Mutating a nanobody against a Gemmatimonadota NTF2 family protein

The target was a nuclear transport factor 2 (NTF2) family protein from Gemmatimonadota.

Target sequence: MRSLPFPQPALAAACLALCAGLGCRAGADSVGLSEAHAAAIRDSVSSALDAFRELGSGPDPAAVAVFYSESPAFRFYENGALRYESAAEVRAALEGLGSGMRITTDYSDIDIEALAPGLALVRSLFESTLRGEGELAFSYGGAMTTVWVHEAAGWRILSGHTSAPVNGPG

Starting nanobody, numbered sequentially like the target: QVQLVESGGGLVQAGGSLRLSCAASGSIASAFLLGWYRQAPGKQRELVAAIIISGFTHYADSVKGRFTLSRDNAKNTVYLQMNSLKPEDTAVYYCNVNDKEDYWGQGTQVTVSS

The two are predicted to dock like this:
């Protein structure tokens, strides 16, 4: 079977005119949030990030698991692999941290994109420092992208991915 | 309660290679940190290599590019491939698993002759 010929410019122009009528114009006008609403979302997500960081760097880093959504749609990937399918798995992983160990994470280049009511995208670089009793201290880091949703109890991570640079932090 | 058994140490000439193994009596798939430490006589124990549950790795500057940490979760085993060995690598090497508590092996001696 031979391919159909490419539409002529006149037919393409007619299609664009029909598409530019109600459908295309209406779709373009309905995209996005008001600036006031977007700013409020960014502020509330920024506050949630501050609380997330404080809990994660505190004496019980497993407490940070409350910021992970309990939705069955939750997925979190690390270094190209699916690492967590539930907030409970996040909690269990952090509970594995020994009693004498502490982790602190610094975030930089933070970008919060308000996408819709109750939906935000957060992108950043991170550097975590793991300190043990007396002899262990090292850092690791990379980039992080997370999708946040507003639930009844507040903003929660629905999905995310972290990765290290190909050459490593060094 | 996790028991750790190191093996693969020994005497090797400078420039040679050794592969250390650490067999765990239980699952290591959910352990927060898997690592290798070493201690030379009269010195503090130092971290050589670690991998955390998130998949990120760390190597001491003195071993970076020469040593490679890996794991086989199906065998509950952690490995340390040591290449281009130097006399300064002479130490007792300890396996460490951090999973709510710290678990340590008894250590395996690595001796690098010049």
């Amino acid at each position: 079977m031979r391919s159909l010929p490419f539409p002529q410019p006149a037919l393409a122009a007619a299609c664009l005119a029909l598409c530019a009528g109600l459908g295309c114009r209406a779709g373009a006008d309905s995209v996005g949030l008001s600036e006031a609403h977007a700013a409020a979302i960014r502020d509330s997500v920024s506050s949630a990030l501050d609380a997330f960081r404080e809990l994660g760097s505190g004496p019980d880093p497993a407490a940070v698991a409350v910021f992970y959504s309990e939705s069955p749609a939750f997925r979190f990937y690390e270094n190209g692999a699916l690492r967590y399918e539930s907030a409970a798995e996040v909690r269990a992983a952090l509970e594995g941290l020994g009693s004498g160990m502490r982790i602190t994470t610094d975030y930089s280049d933070i970008d919060i994109e308000a996408l819709a009511p109750g939906l935000a995208l957060v992108r950043s670089l991170f550097e975590s420092t793991l300190r043990g009793e007396g002899e262990l201290a090292f850092s690791y880091g990379g980039a992080m992208t997370t999708v946040w949703v507003h639930e009844a109890a507040g903003w929660r991570i629905l999905s995310g991915h972290t990765s290290a640079p190909v050459n490593g932090p060094g | 309660q996790v028991q750790l058994v190191e093996s693969g140490g020994g005497l090797v000439q400078a420039g040679g290679s050794l592969r250390l193994s650490c067999a765990a009596s239980g699952s290591i798939a959910s352990a927060f940190l898997l690592g290798w430490y070493r201690q030379a006589p009269g010195k503090q124990r130092e971290l050589v290599a670690a991998i955390i549950i998130s998949g990120f790795t760390h190597y001491a500057d003195s071993v970076k590019g020469r040593f490679t940490l890996s794991r086989d979760n199906a065998k509950n085993t952690v490995y340390l491939q040591m290449n281009s060995l130097k006399p300064e690598d002479t130490a007792v090497y300890y396996c460490n698993v951090n999973d709510k508590e710290d678990y340590w092996g008894q250590g395996t001696q690595v001796t690098v002759s010049s």

None of these nanobodies was made or tested, and every structure and binding effect here is a computed prediction.

Step 1 applied G55Y, F56D and D99L to the starting nanobody, which served as the initial reference. The predicted change in binding was a decrease. The variant could not be placed reliably on the target. In the reference, F56 of CDR2 lay against the target's F126, Y140, S163 and A164, while G55 and D99 only grazed the surface. A short, charged aspartate probably suited that partly aromatic patch poorly, though the other mutations may have contributed.

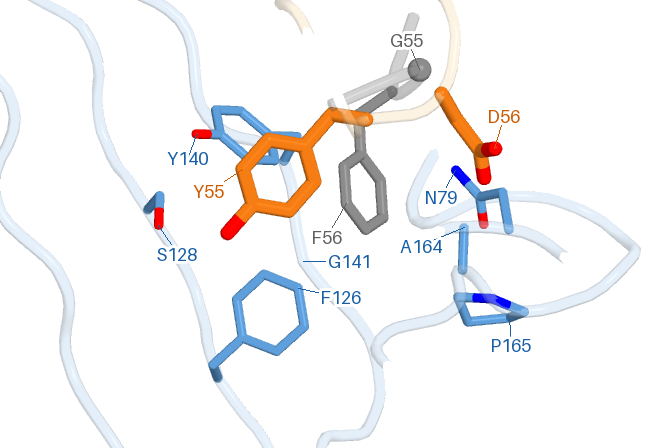
F56D and G55Y laid onto the earlier pose near the target's N79, F126 and Y140, with old side chains gray, new ones orange and target residues blue. Here and below, any dashes link polar atoms that lie close in one sampled model; the discussion ignores those that don't recur across predictions.

Step 2 made I53W and S54A in CDR2. In simulations of the complex, this variant was predicted to bind less favorably than the reference. I53 had rested on the target's helical A93, with its backbone hydrogen-bonded to the target's R83, and S54 had made only light contact. The new pose was uncertain, but tryptophan may have been too bulky for the space beside the helix.

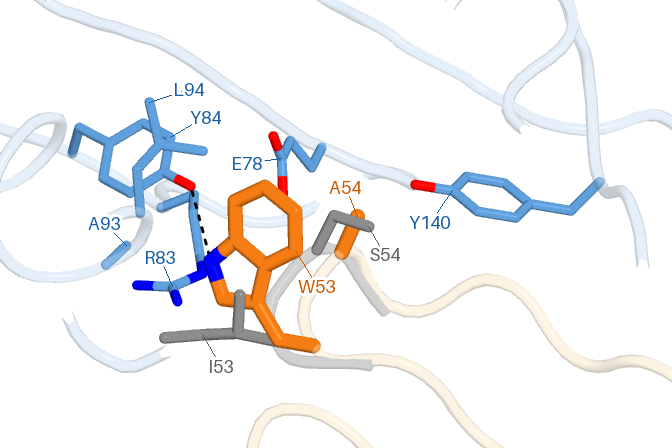
I53W and S54A near the target's E78, R83, A93 and Y140.

Step 3 paired S30K in CDR1 with D99N in CDR3. Predicted affinity rose, and the variant became the reference. The contacts did not explain the gain. Position 30 had no lasting contact in either form, position 99 still just brushed the target's G96, and the nanobody's N98 even lost its contact with the target's M101.

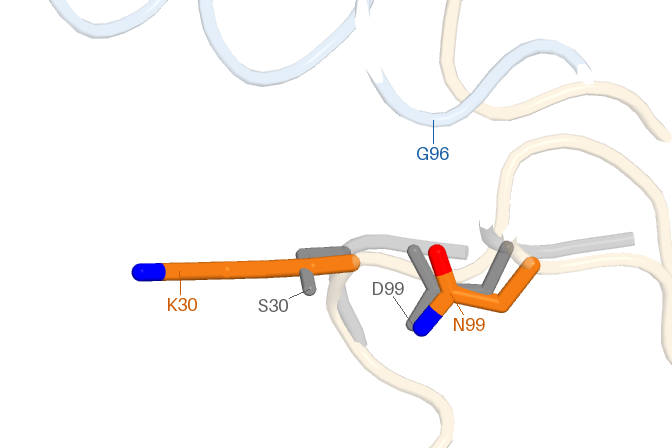
D99N and S30K, with the target's G96.

Step 4 tried S54N and K100G. This form was predicted to perform far worse than the reference, and its position on the target was unresolved. S54 had skimmed the target's E78, N79 and R83. K100, in CDR3, had leaned on the target's G96 and shared a backbone hydrogen bond with it. Glycine removes the side chain and loosens the backbone, which could have unsettled that contact.

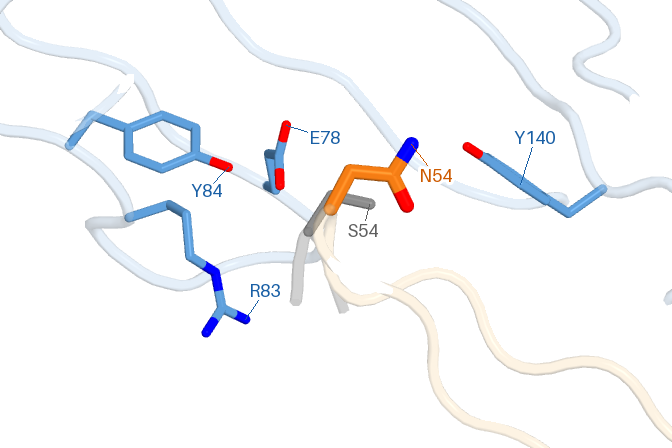
S54N laid onto the earlier pose near the target's E78, R83 and Y140.

Step 5 introduced I53R and H58Y, both in CDR2. The computed effect on binding was a large decrease. I53 had touched the target's A93, and H58 its F138. With no dependable model of the new complex, the cause was open, although arginine would have put a positive charge at a nonpolar contact, close to the target's own R83.

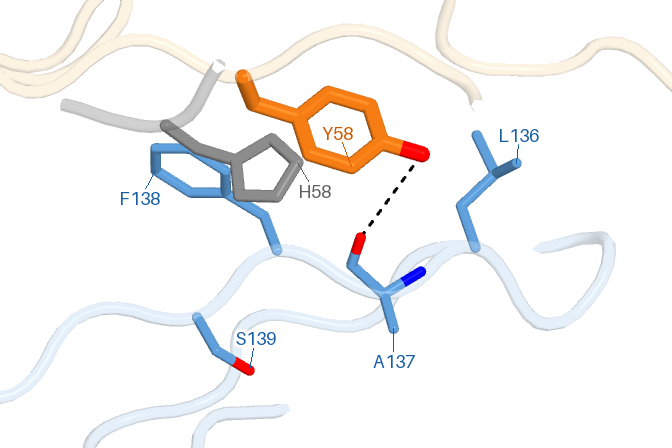
H58Y near the target's L136, F138 and S139.

Step 6 combined L33W, S54Q and N98D. The simulated variant was expected to bind much less favorably than the reference and settled into no clear orientation. L33, in CDR1, had sat against the target's F138, and N98 had hydrogen-bonded to the backbone of the target's G98. Tryptophan may have crowded the first site, and aspartate lacks the amide that lets asparagine donate a hydrogen bond.

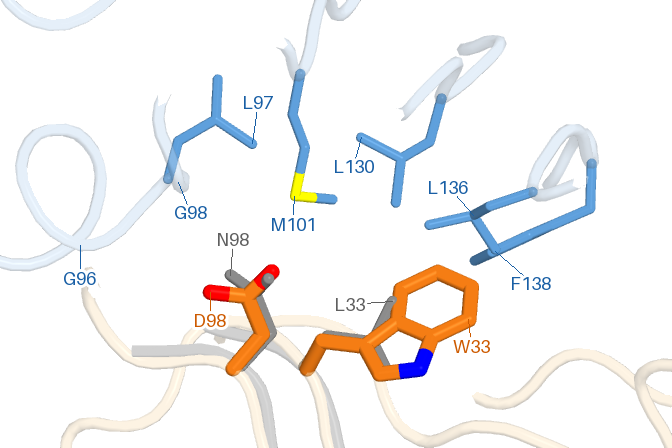
L33W and N98D laid onto the earlier pose near the target's G98, M101 and F138.

Step 7 made S54Y and N99T. Modelled affinity fell relative to the reference. Both original residues had been on the fringe of the interface, S54 by the target's E78, N79 and R83, and N99 by its G96. The variant had no trustworthy pose, and such light contacts said little about why.

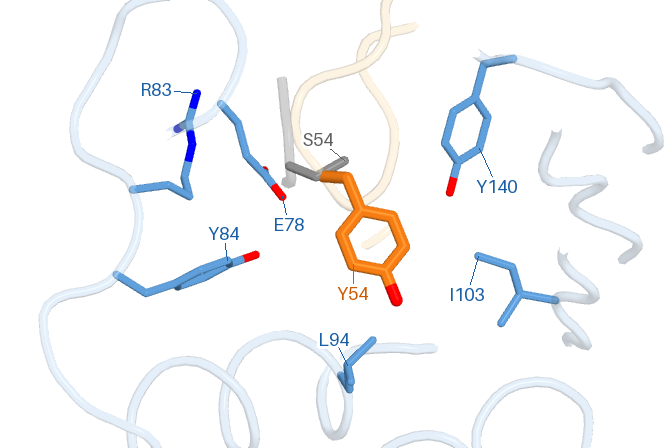
S54Y laid onto the earlier pose near the target's E78, R83 and Y140.

Step 8 brought together L33F, H58R and N98E. This form was computed to perform far worse than the reference, with no reliable placement. L33 and H58 had both touched the target's F138, so a rigid ring and a long cation arrived at the same aromatic residue. Glutamate, like aspartate, could not donate a side-chain hydrogen bond to the backbone of the target's G98. Any of these could have been responsible.

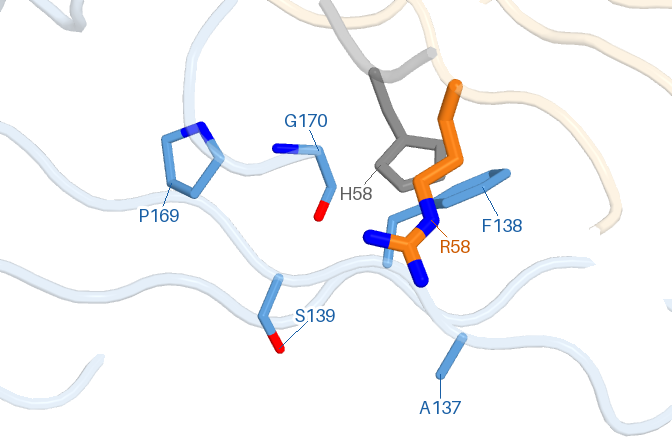
H58R near the target's F138, S139 and G170.

Step 9 applied I53L, S54N and N98Y. The predicted change in binding was an increase, and all three mutations were carried forward. N98 had bonded only to the target's G98, whereas Y98 lay along the target's L97, G100 and M101 and hydrogen-bonded to their backbone. Tyrosine plausibly suited this glycine-rich loop because it offered a flat ring for the exposed surface and a hydroxyl for the peptide groups.

In CDR2, L53 kept the contact with the target's A93 and showed the backbone bond to R83 seen in the starting design. N54 reached the target's E78 and hydrogen-bonded to its Y140. Elsewhere, the nanobody's F32 gained the target's M101, and K100 gained its G98. S54N had also been part of step 4, so its value could not be judged apart from its companions.

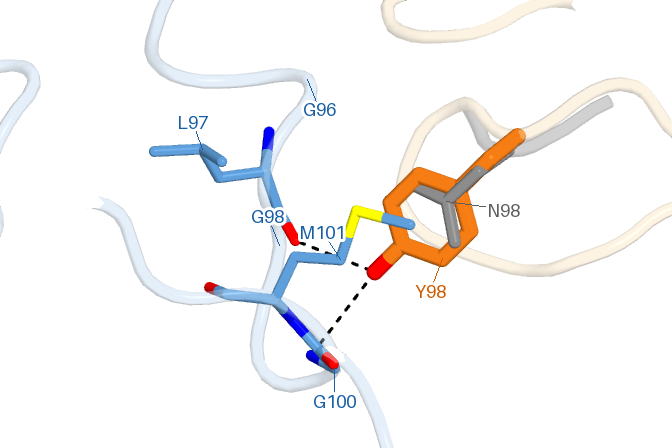
N98Y beside the target's L97, G98, G100 and M101.

Step 10 made Y98W and N99G in CDR3. In simulations, the variant was predicted to bind far less favorably than the new reference, and its pose was uncertain. Tryptophan is larger than tyrosine and has no hydroxyl, so it may have been unable to reproduce the bonds to the target's L97, G100 and M101. Glycine next door could also have made CDR3 floppier.

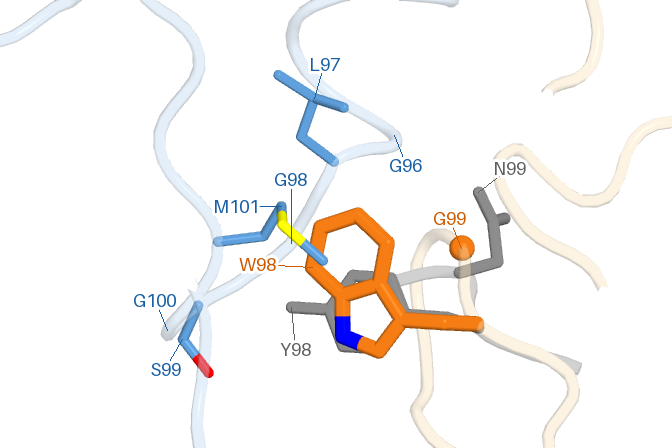
Y98W and N99G near the target's loop from G98 to M101.

Step 11 tried F32Y in CDR1 and A50G in CDR2. Computed affinity fell. Y32 kept the target's G96, L97 and L130 but lost M101, while position 50 remained marginal to its F138. The nanobody's N54 lost its bond to the target's Y140, and Y98 let go of the target's G100. New contacts, from Y37 to the target's L136 and from H58 to its S139 backbone, apparently did not compensate. The added hydroxyl may have been unwelcome in such greasy surroundings.

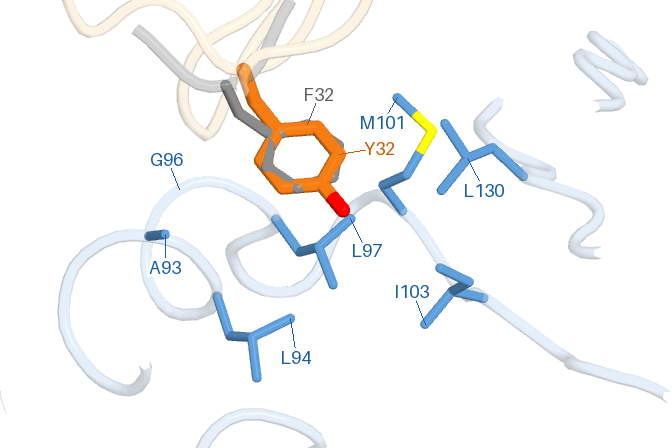
F32Y among the target's G96, L97, M101 and L130.

Step 12 paired L33M with T57I. This form was predicted to perform better than the reference and replaced it. Where L33 had touched only the target's F138, M33 also reached M101, perhaps because a flexible, unbranched side chain could span the two. Position 57, in CDR2, had no stable contact before or after, though an indirect effect remained possible.

The neighbors shifted too. The nanobody's F32 gained the target's I103, and F56 traded the target's N79, F126 and S163 for F138. The nanobody's D102 came close to the target's E133, a potentially repulsive pairing.

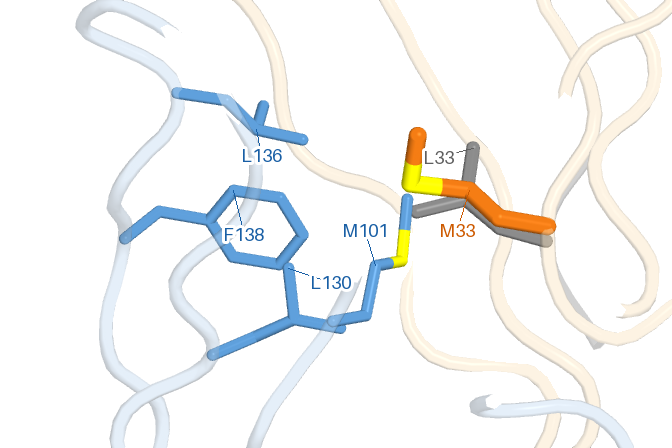
L33M near the target's M101, L130 and F138.

Step 13 introduced M33I and Y59R. The modelled effect on binding was a large decrease. I33 held on to the target's F138 but not M101, and R59, replacing a CDR2 residue with no lasting contact, only brushed the target's N167, G168 and G170. F32 lost the target's M101 and I103, F56 swung from F138 back to F126 and S163, and I52 picked up L130. Much of the previous rearrangement was undone, consistent with methionine's reach having supported it.

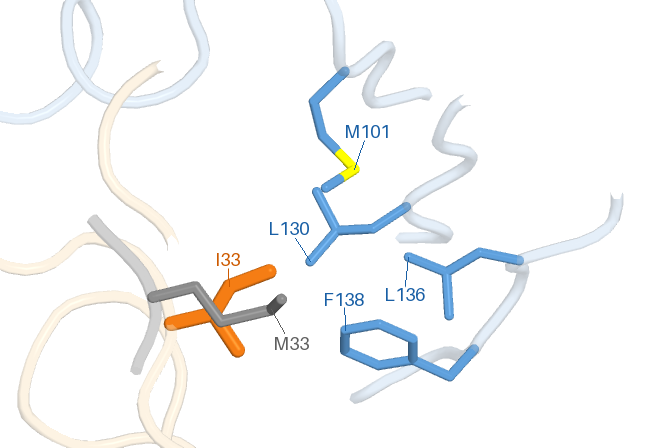
M33I near the target's M101, L130 and F138.

Step 14 restored two starting residues with L53I and Y98N. The simulated variant was expected to bind much less favorably than the reference. Position 53 kept the same contacts with the target's R83 and A93. N98 bonded to the target's G98 and touched M101, but gave up tyrosine's hold on the target's L97 and G100. The nanobody's F32 also lost the target's M101 and I103, and K100 no longer leaned on G96, although N54 gained Y140. Losing the tyrosine looked like the main cause.

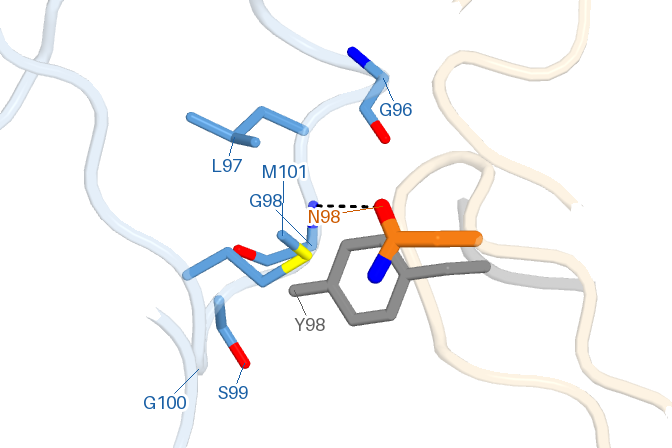
Y98N beside the target's L97, G98, G100 and M101.

Step 15 combined F32Y, N54E and F56Y. Predicted affinity fell sharply, and the variant could not be positioned with confidence. F32 had nestled among the target's G96, L97, M101, I103 and L130, and F56 against its F138 and Y140, so both new hydroxyls were added at largely nonpolar contacts. N54 had touched the target's E78 while its backbone bonded to N79 and R83, and a glutamate there might have been repelled by E78.

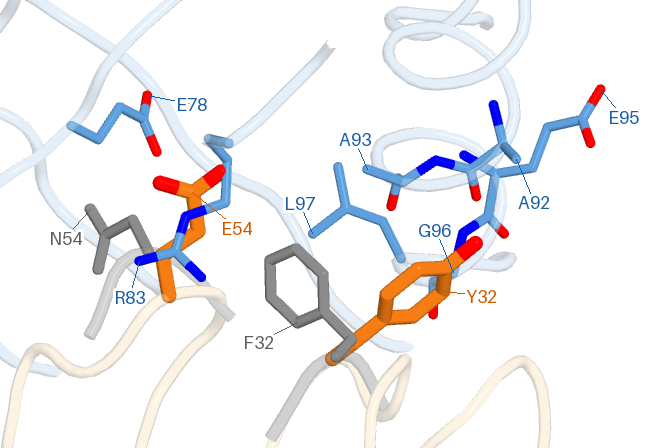
F32Y and N54E laid onto the earlier pose near the target's E78, R83, G96 and L97.

Step 16 made I52M, F56M and Y59F, all in CDR2. This form was computed to perform far worse than the reference. M52 kept isoleucine's contacts with the target's F138 and Y140, and position 59 stayed out of steady contact. M56 retained Y140 but lost F138, suggesting that methionine could not replace the broad face of a phenyl ring. The nanobody's D102 moved away from the target's E133, which did not rescue the variant.

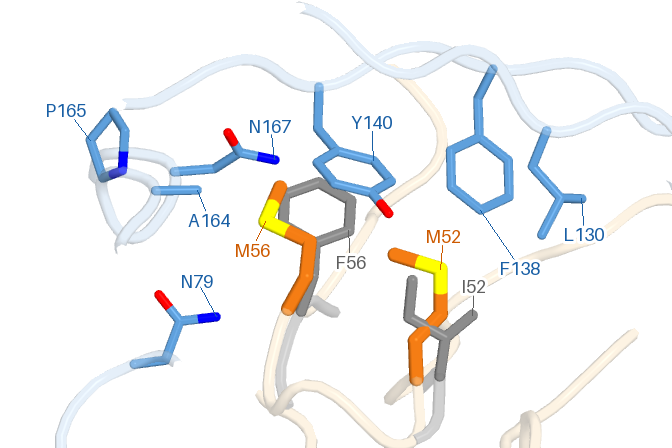
F56M and I52M near the target's L130, F138 and Y140.

Step 17 tried I52L, N99I and K100R. The predicted change in binding was a decrease. L52 added the target's L130 to F138 and Y140, and position 99 still only grazed its G96. R100 preserved lysine's hold on G96 and bonded to the backbone of the target's E95, but no longer lay against E95 or G98. The nanobody's F32 also lost G96. The looser fit at the end of the target's helix may have outweighed the additions.

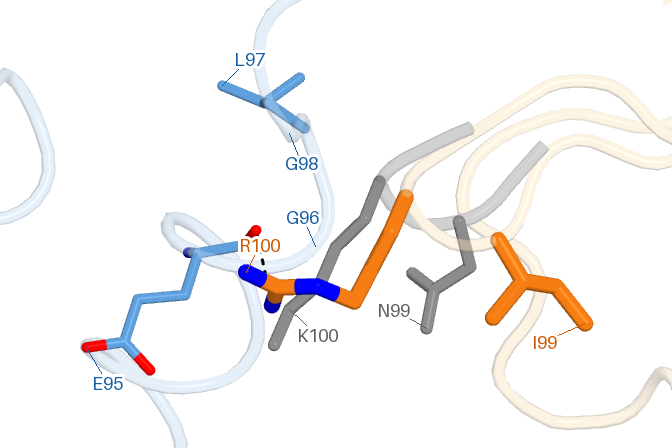
K100R and N99I near the target's E95, G96 and G98.

Step 18 applied I52L, Y98N and K100G. In simulations, the variant was predicted to bind far less favorably than the reference. L52 kept the target's F138 and Y140, but N98 retained only its M101, and the glycine at position 100 only the backbone bond to G96. The nanobody's F32, M33 and L53 lost the target's G96, F138 and A93, respectively. Shrinking both CDR3 side chains probably weakened the modelled grip on the helix and loop, with effects across the interface.

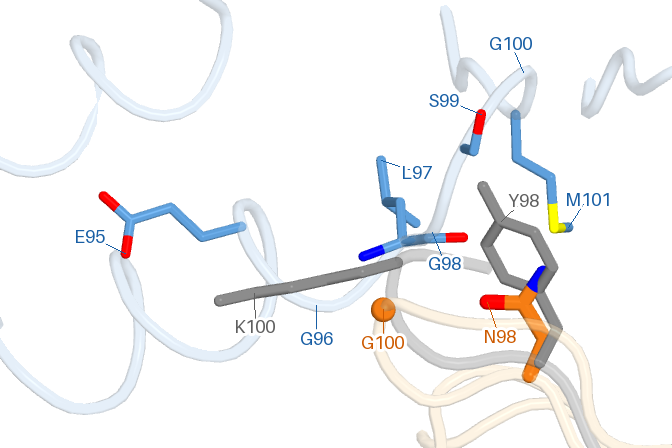
Y98N and K100G near the target's E95, G96, L97 and M101.

The best design overall came from step 12, carrying S30K, L33M, I53L, S54N, T57I, N98Y and D99N. It was predicted to bind far better than the starting nanobody, with moderate confidence in the modelled interface.

Final sequence: QVQLVESGGGLVQAGGSLRLSCAASGSIAKAFMLGWYRQAPGKQRELVAAIILNGFIHYADSVKGRFTLSRDNAKNTVYLQMNSLKPEDTAVYYCNVYNKEDYWGQGTQVTVSS

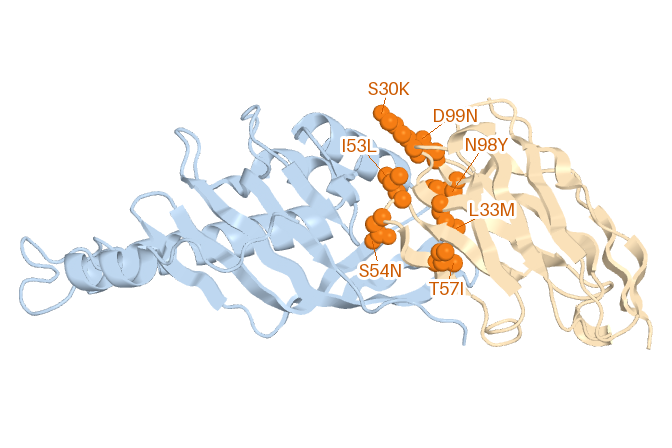
The final complex, with the target pale blue, the nanobody pale orange and side chains that differ from the start as orange spheres.

Mutations always came in groups, so the preferences of single positions remained inferences. At the target's helix end and adjoining loop, from E95 to M101, the predictions favored a tyrosine at nanobody position 98 to cover the surface and bond to its backbone, and a lysine at 100 lying along G96. Beside them, they favored phenylalanine at 32 for the hydrophobic patch of L97, M101, I103 and L130, and a flexible methionine at 33 to bridge M101 and F138.

On the target's strands, the favored design surrounded F138 with the nanobody's L47, I52, F56 and H58, with I52 and F56 also covering Y140. It placed a medium-sized aliphatic residue at 53 against the target's A93 and a neutral asparagine at 54 beside its E78, with both using their backbones to bond to R83.

The predictions disfavored variants with aromatic residues or isoleucine at 33, tryptophan or arginine at 53, tyrosine at 32, replacements for F56 or H58, acids at 54 or 98, and glycine at 100. Above all, they favored close nonpolar contact around the target's M101 and F138, together with hydrogen bonds to the backbone around its loop.